A helical surface that mixes charged and nonpolar side chains poses a double problem: a binder must cover the nonpolar patches without stranding charges away from water or a partner. Here the surface belongs to a DUF6457 domain-containing protein from Corynebacterium, and the binder is a nanobody. Every structure and outcome that follows is predicted by computation rather than measured.

The target sequence is: MNARKDENLASAHTWLTTAATSLDLEPSLVNDLMRDILDLTRDVAHGPSRPAAPVTAFLLGLAVGRETSDAEETVALTKSQVHALQAMLKEMS

The starting nanobody is: QVQLVETGGGLVQAGGSLRLSCAASGSISIAIFLGWFRQAPGKEREFVATILWYPDYTYYADSVKGRFTISRDNGKNMVYLQMHSLKPEDTAIYYCAASSPGSIRNASRVSYWGQGTQVTVSS

Backbone model:
């Protein structure tokens, strides 16, 4: 049970690090934000709609990206936006 | 609705210090960030500093870095601006600002403003 989850997370981490590098983004963003984004997409999928989950993550990335290119600030703003969207989801239930 | 009330303005000599306070009330649990802007006579309102509700992150305009410190007390819904080494150029009306998701440095995207408090720095 735990071995399968650990293997999937390790695979996700490896792919995301490769993707971040390919997109010319700091790979440290993966370590810093993966849990926050997974939690948000799970909440969206269990709330409004499963198809909305990945699109919500994309919209969030677009909004943060237009505000800053600094890695530290990207992490802070993303965590802030995740928190705000999660609060919004709670108010809708 | 979020209500913001600033206090702590006044007259101070150049090189002096002041601490501004902003009391936030209303539906503040959904506000992403709080911050300070200022408006000098004949100028547009300009960004000074911001602090995120979460996580613990602050950002400052270049003109105030090293001299001003923004902080918050989430339990009391207070935001503070500690100003040191004040210059005549810091003379302005200082406005507390709050915003839901969006730009933290753009006055046109601020959702809520306080009424402002005057800071006057004499040479």
């Amino acid at each position: 049970m735990n071995a399968r989850k650990d293997e999937n997370l390790a695979s996700a981490h490896t792919w995301l690090t490769t993707a971040a590098t390919s997109l010319d983004l700091e790979p440290s963003l993966v370590n810093d934000l993966m849990r926050d984004i997974l939690d948000l997409t799970r909440d969206v999928a269990h709330g409004p709609s499963r198809p909305a989950a990945p699109v919500t993550a994309f919209l969030l990335g677009l909004a943060v990206g237009r505000e800053t290119s600094d890695a530290e600030e990207t992490v802070a703003l993303t965590k802030s936006q995740v928190h705000a969207l999660q609060a919004m989801l709670k108010e809708m239930s | 609705q979020v209500q913001l009330v600033e206090t702590g303005g006044g007259l101070v000599q150049a090189g002096g210090s002041l601490r501004l306070s902003c009391a936030a009330s209303g539906s503040i649990s959904i506000a992403i960030f709080l911050g300070w802007f200022r408006q000098a006579p004949g100028k547009e309102r300009e960004f000074v500093a911001t602090i995120l509700w979460y996580p613990d992150y602050t950002y400052y305009a270049d003109s105030v870095k090293g001299r001003f410190t923004i902080s918050r007390d989430n339990g009391k819904n207070m935001v503070y601006l500690q100003m040191h080494s004040l210059k005549p150029e810091d003379t302005a009306i200082y406005y507390c600002a709050a915003s839901s998701p969006g730009s933290i440095r753009n006055a046109s995207r601020v959702s809520y403003w306080g009424q402002g408090t005057q800071v006057t720095v004499s040479s």

Residues are numbered sequentially along each chain, without an antibody numbering scheme. At the start, the binder's CDR2 loop lies on the target helix running from Glu72 to His83, while CDR3 forms salt bridges to the target's Glu67 and Glu73. Each step makes substitutions in the best design so far and is compared with it.

The first step is L52E+Y57F+P101L+G102F. In CDR2, Leu52 packs against the target's Ala76, Leu77 and Ser80, and Tyr57 against Glu72, Glu73 and Ala76. In CDR3, Pro101 has no steady contact and Gly102 grazes the target's Glu67 and Gln81. When the variant is modeled, the complex is greatly destabilized. No reliable pose emerges. A carboxylate on a nonpolar patch is a plausible cause, but the substitutions cannot be separated.

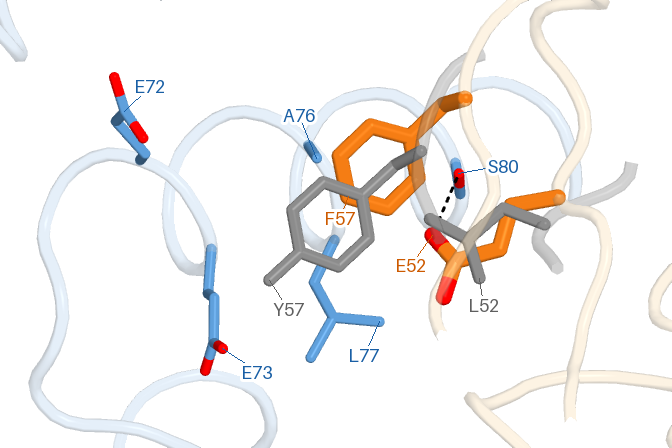
L52E and Y57F beside target Glu72, Glu73, Ala76, Leu77 and Ser80, with old side chains gray, new ones orange and target residues blue. Only one of the repeated predictions is pictured each time, with dashes for its possible hydrogen bonds; only those that persist from model to model count as bonds in the text.

Next comes I30A+P55M+Y57H. Ile30 in CDR1 brushes the target's Glu91, Pro55 in CDR2 rests on its Ala76, Lys79 and Ser80, and Tyr57 lies as before. The predicted effect on binding is strongly unfavorable. The binder's placement becomes uncertain, perhaps because two helix contacts change together.

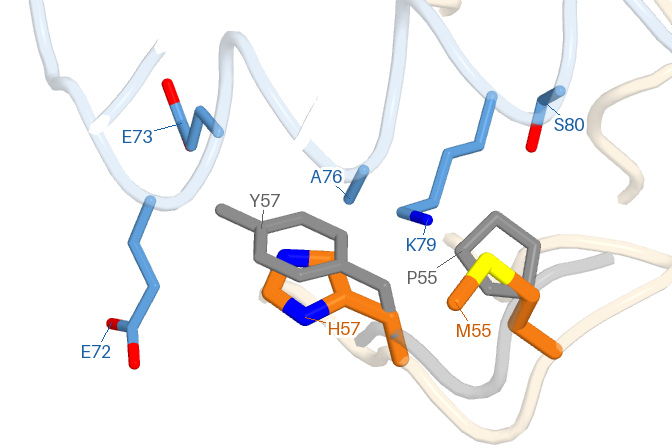
P55M and Y57H beside target Glu72, Glu73, Ala76, Lys79 and Ser80.

I32V+P55G+I104V removes the same proline ring and shortens two isoleucines: Ile32 in CDR1, lightly touching target Ser80 and Ala84, and Ile104 in CDR3, near target Glu67, Glu73 and Leu77. Predicted affinity falls sharply. No dependable pose remains, and the combined loss of nonpolar surface may be responsible.

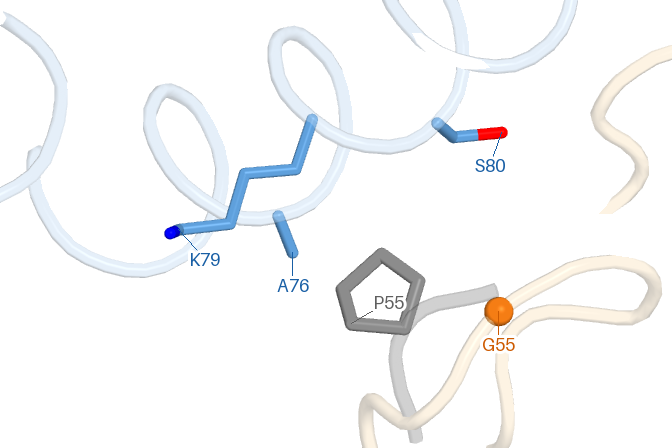
P55G beside target Ala76, Lys79 and Ser80.

W53T+P55G+R109K again replaces Pro55, along with Trp53, which skims the target's His83, and Arg109, which pairs with the target's Glu67 near the like charge of Arg66. The variant is predicted to perform far worse than the best design so far. Lysine keeps the charge, but with no settled pose the cause is unresolved.

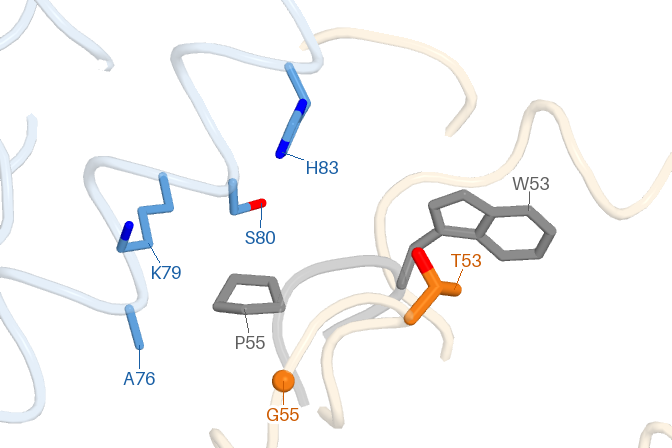
P55G and W53T beside target Ala76, Lys79, Ser80 and His83.

L52I exchanges the leucine on target Ala76, Leu77 and Ser80 for its isomer. The modeled complex is destabilized, and the pose is no longer trustworthy. Isoleucine branches closer to the backbone, so this patch probably requires a particular shape as well as hydrophobicity. The starting design still stands.

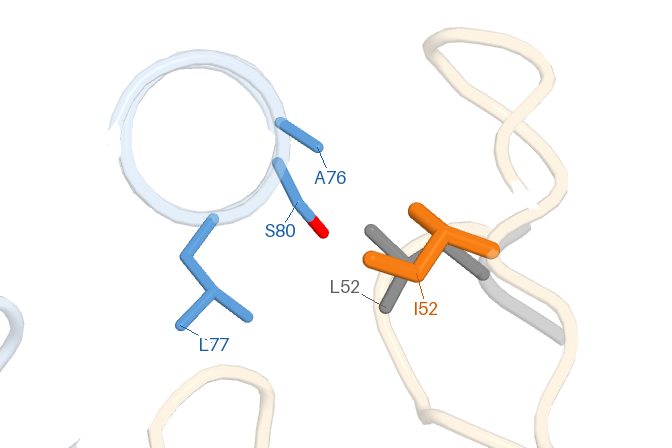
L52I beside target Ala76, Leu77 and Ser80.

P101N+G102A+S111T alters CDR3, where Pro101 and Ser111 lack steady contacts and Gly102 grazes target Glu67 and Gln81. The computed verdict is strongly favorable, and all three substitutions are carried forward. Asn101 now brushes the target's Gln81, Ala102 lightly meets its Ala63, Val64, Glu67, Leu77 and Gln81, and Thr111 makes no steady contact. The binder's Ile104 settles on target Leu77, and its Arg105 hydrogen-bonds to the Glu67 backbone. The loop seems better seated as a whole.

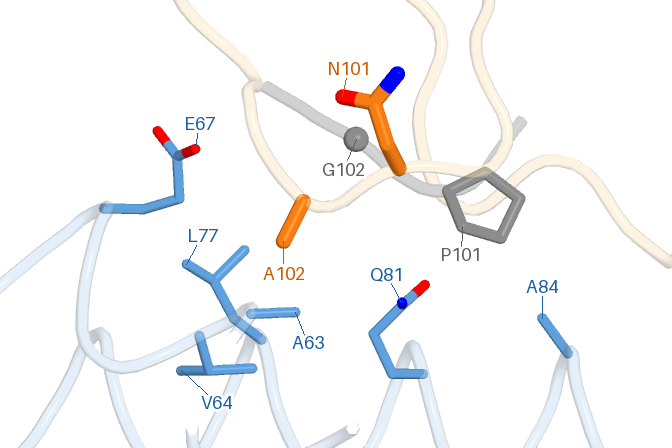
G102A and P101N with target Ala63, Val64, Glu67, Leu77, Gln81 and Ala84.

P55G alone now removes the ring lying on target Ala76, Lys79 and Ser80. Predicted affinity drops steeply, and no convincing pose is found. In this sequence, proline's packing or its restraint of the backbone apparently matters.

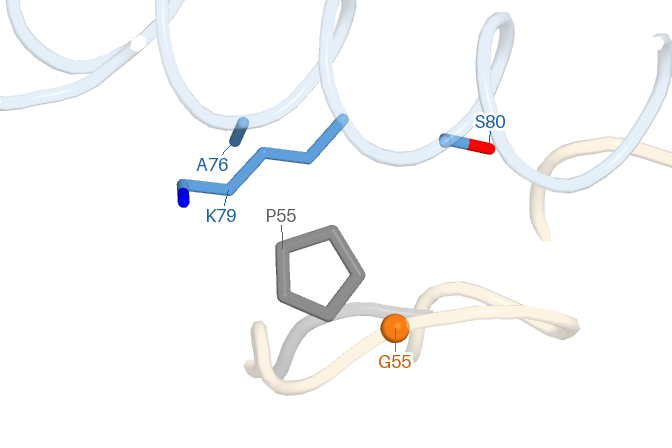
P55G next to target Ala76, Lys79 and Ser80.

A102K puts a long cation in place of the methyl group near target Val64, Glu67 and Leu77. The variant is expected to perform far worse. Lys102 packs on the target's Glu67, but the pose shifts. Although the binder's Phe33 reaches Leu77 and its Asn101 bonds to Gln81, its Ile32 loses a backbone hydrogen bond to Ser80 and packing on Ser80 and Gln81. Lysine is probably too long for the space.

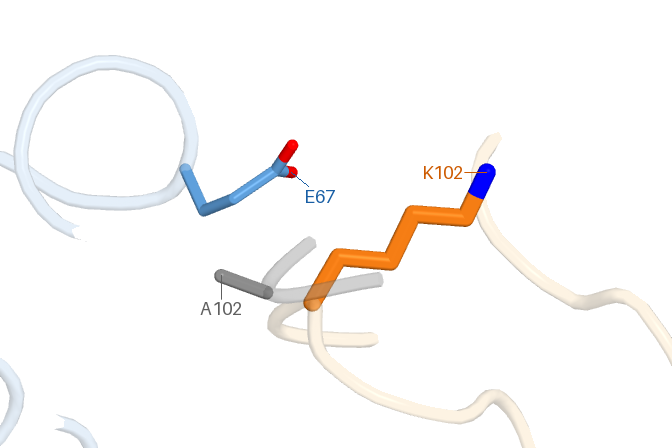
A102K beside target Glu67, with the old binder laid onto the new pose.

I32Y+Y59R+A102V+R105F replaces Ile32 on target Ser80 and Gln81, Tyr59 at the edge of Glu73, the lightly touching Ala102, and Arg105, which bonds to Glu73 and the Glu67 backbone. Modeling gives a less stable complex. Arg59 takes over the salt bridge to Glu73, Val102 packs on target Ala63, Val64, Glu67 and Gln81, and Phe105 covers Glu73 and Leu77. However, Tyr32 has no steady contact, and Ile104 loses its packing on Leu77. The new contacts apparently do not repay those lost.

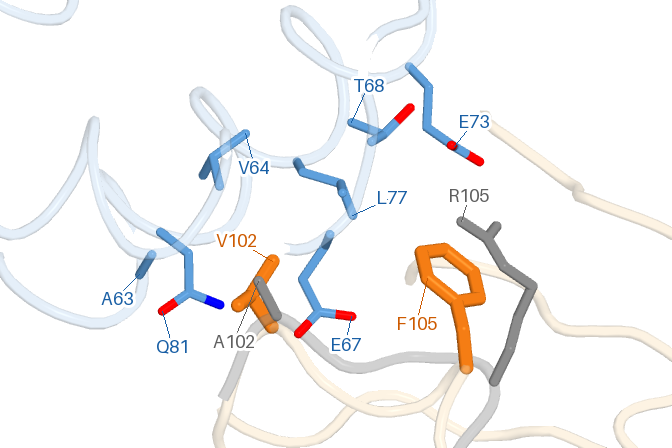
A102V and R105F with target Ala63, Val64, Glu67, Glu73, Leu77 and Gln81.

Y54L+A102G+R109K changes Tyr54, which packs on target Lys79 and His83 and makes a backbone hydrogen bond to Ser80, together with Ala102 and Arg109, both near target Glu67. The predicted effect is strongly unfavorable. No pose can be trusted, and loss of the broad aromatic ring is only one candidate cause.

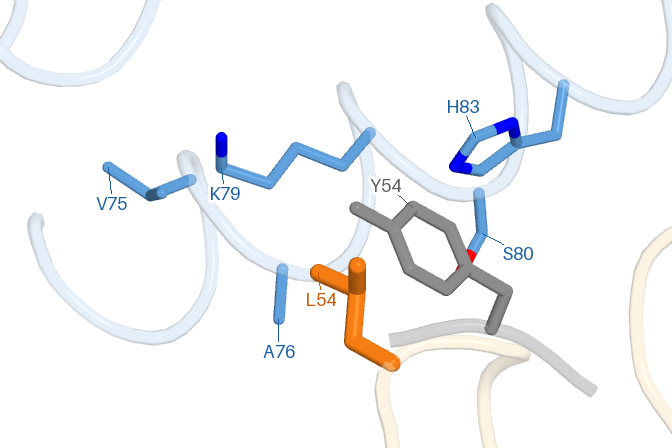
Y54L beside target Ala76, Lys79, Ser80 and His83.

N101P restores the original proline where asparagine brushes target Gln81. Computed affinity decreases. Proline brushes Gln81 too, but the binder's Ile104 no longer packs on Leu77. Asn101 thus contributes in its own right, probably through the shape of the loop.

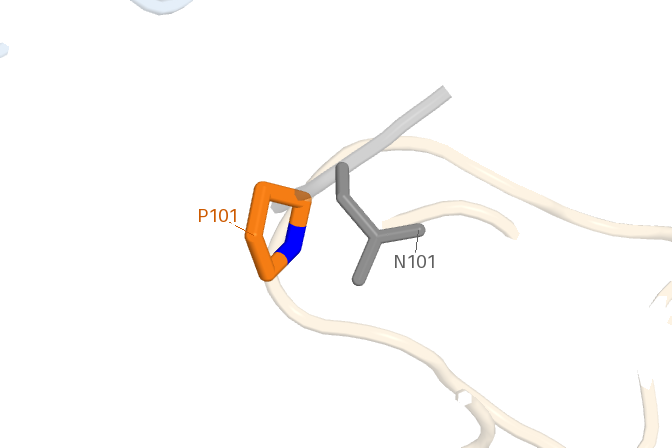
N101P, with no target residue close enough to be drawn.

S29G removes a CDR1 side chain that skims target Ala84, Ala87 and Glu91. The variant is predicted to perform worse. Gly29 keeps only a faint contact with Ala87. So small a change in contacts explains little, though glycine may loosen the loop.

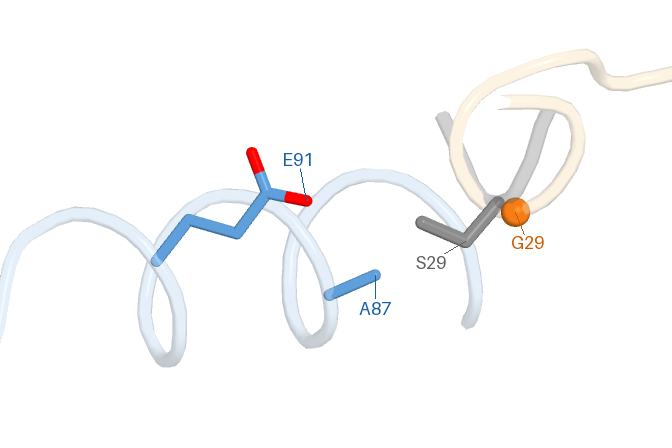
S29G beside target Ala87 and Glu91.

L52K+Y54V+Y59S+R105S replaces Leu52 on target Ala76 and Leu77, Tyr54 on Lys79 and His83, and Tyr59 and Arg105 at Glu73. The modeled complex is severely destabilized and has no well-defined pose. Nonpolar packing, aromatic surface and a salt bridge are all disturbed at once, and any could account for this.

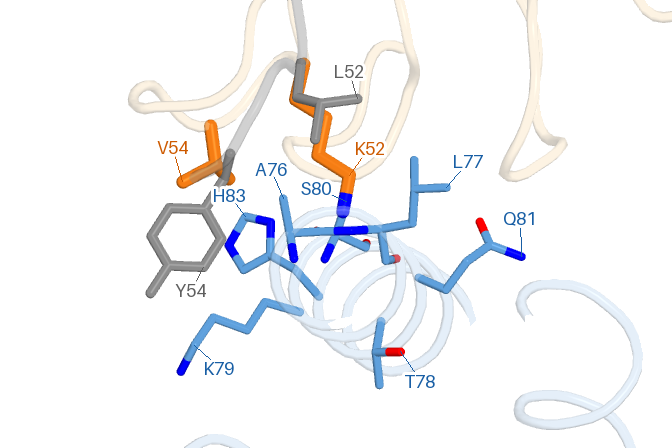
L52K and Y54V with target Ala76, Leu77, Lys79, Ser80 and His83, the variant laid onto the earlier design's pose.

S103A+R105T+R109P removes Ser103's hydrogen bond to target Glu67 and the arginines paired with Glu73 and Glu67. The computed verdict is strongly unfavorable. The binder finds no secure placement, plausibly because these acids lose their cationic partners.

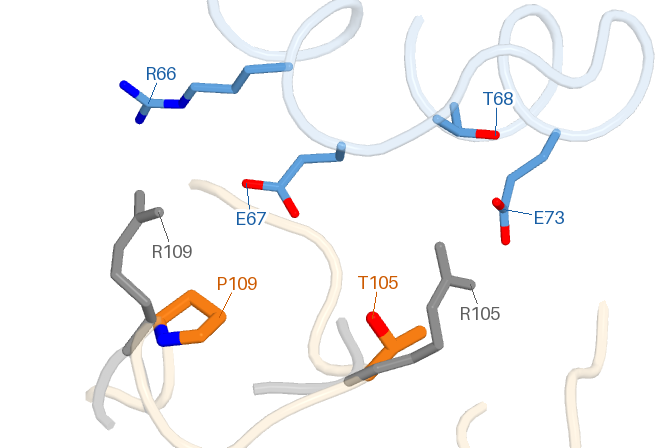
R105T and R109P with target Arg66, Glu67 and Glu73, the variant laid onto the earlier design's pose.

S29D+I32V+P55T+S103A changes Ser29 near target Ala87, Ile32 on Ser80 and Gln81, Pro55 on Ala76, Lys79 and Ser80, and Ser103 at Glu67. Predicted affinity increases, and all four are kept. Asp29 packs on the target's His83, Val32 retains Gln81, and Ala103 merely grazes Glu67. Thr55 packs on Ala76 and Lys79 and hydrogen-bonds to Ser80, including through backbone. Elsewhere, the binder's Ser27 bonds to Glu91, and Leu52 and Tyr54 pack on Ser80, although Tyr54 loses its backbone bond and Ile104 its packing on Leu77. The new polar contacts may outweigh these losses, but no single substitution can be credited.

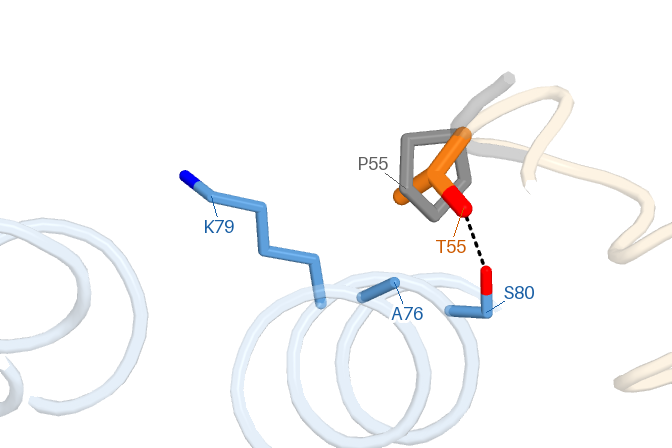
P55T beside target Ala76, Lys79 and Ser80.

T55G removes the threonine that packs on target Ala76 and Lys79 and bonds to Ser80. The variant is predicted to perform better, and it becomes the best design so far. Gly55 has no steady contact. The binder's Val32 regains packing and a backbone bond at Ser80, and Tyr59 packs on Glu73, while Tyr57 loses its hold on Glu73 and Ala102 a backbone bond to Gln81. Glycine here was costly earlier, so its effect seems to depend on the residues now at binder positions 29, 32 and 103.

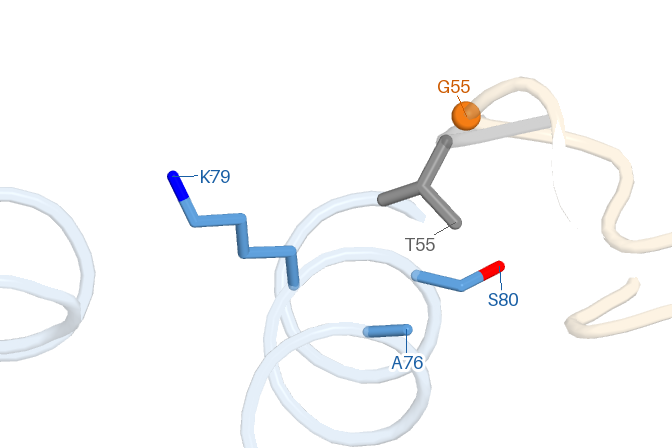
T55G beside target Ala76, Lys79 and Ser80.

R109G removes the arginine that pairs with target Glu67 close to Arg66. The modeled complex is greatly destabilized. Gly109 has no steady contact, and a regained backbone bond from Ala102 to Gln81 does not compensate. The salt bridge is probably worth more than the nearby repulsion costs.

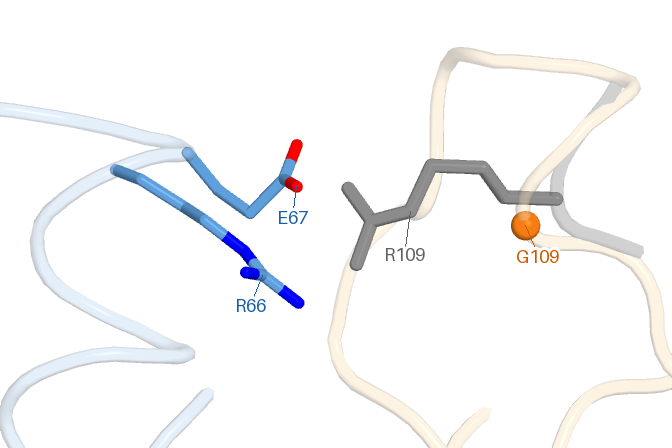
R109G beside target Arg66 and Glu67.

The best design overall carries S29D+I32V+P55G+P101N+G102A+S103A+S111T. It is predicted to bind far better than the start, with a confidently modeled interface.

Its sequence is: QVQLVETGGGLVQAGGSLRLSCAASGSIDIAVFLGWFRQAPGKEREFVATILWYGDYTYYADSVKGRFTISRDNGKNMVYLQMHSLKPEDTAIYYCAASSNAAIRNASRVTYWGQGTQVTVSS

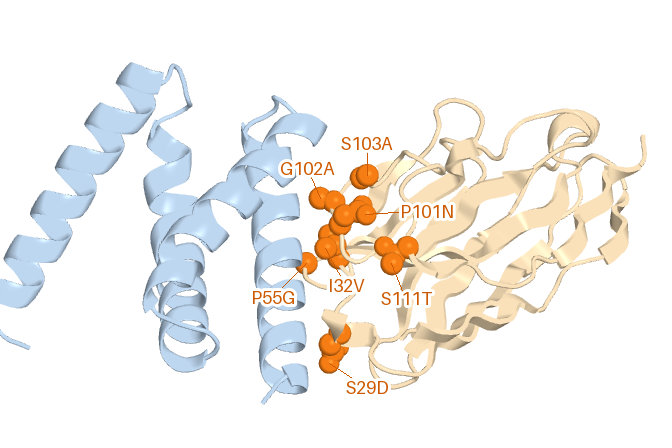
The final complex, with the target pale blue, the binder pale orange and side chains that differ from the start as orange spheres.

For this target, the predictions favor nonpolar packing at the center and cations at the acidic edge. Leu52 should cover the target's Ala76, Leu77 and Ser80, with Ala102 and Ile104 also on Leu77. Tyrosines at binder positions 54, 57 and 59 line the helix at Lys79 and His83, Ala76, and Glu73 respectively, though none was varied alone. In CDR1, a modest aliphatic residue at 32 meets Ser80 and Gln81, Ile30 covers Ala87 and Met88, and Ser27 bonds to Glu91. In CDR3, Ser100 makes a backbone bond to Gln81, Arg105 pairs with Glu73, and Arg109, the arginine tested alone, pairs with Glu67.

The predictions disfavor isoleucine at binder position 52, glycine at 29 or 109, proline in place of Asn101, and a long side chain such as lysine at 102. Glycine at 55 is favored only in the later sequence, so a substitution that fares poorly once can be worth retesting after the rest of the interface changes.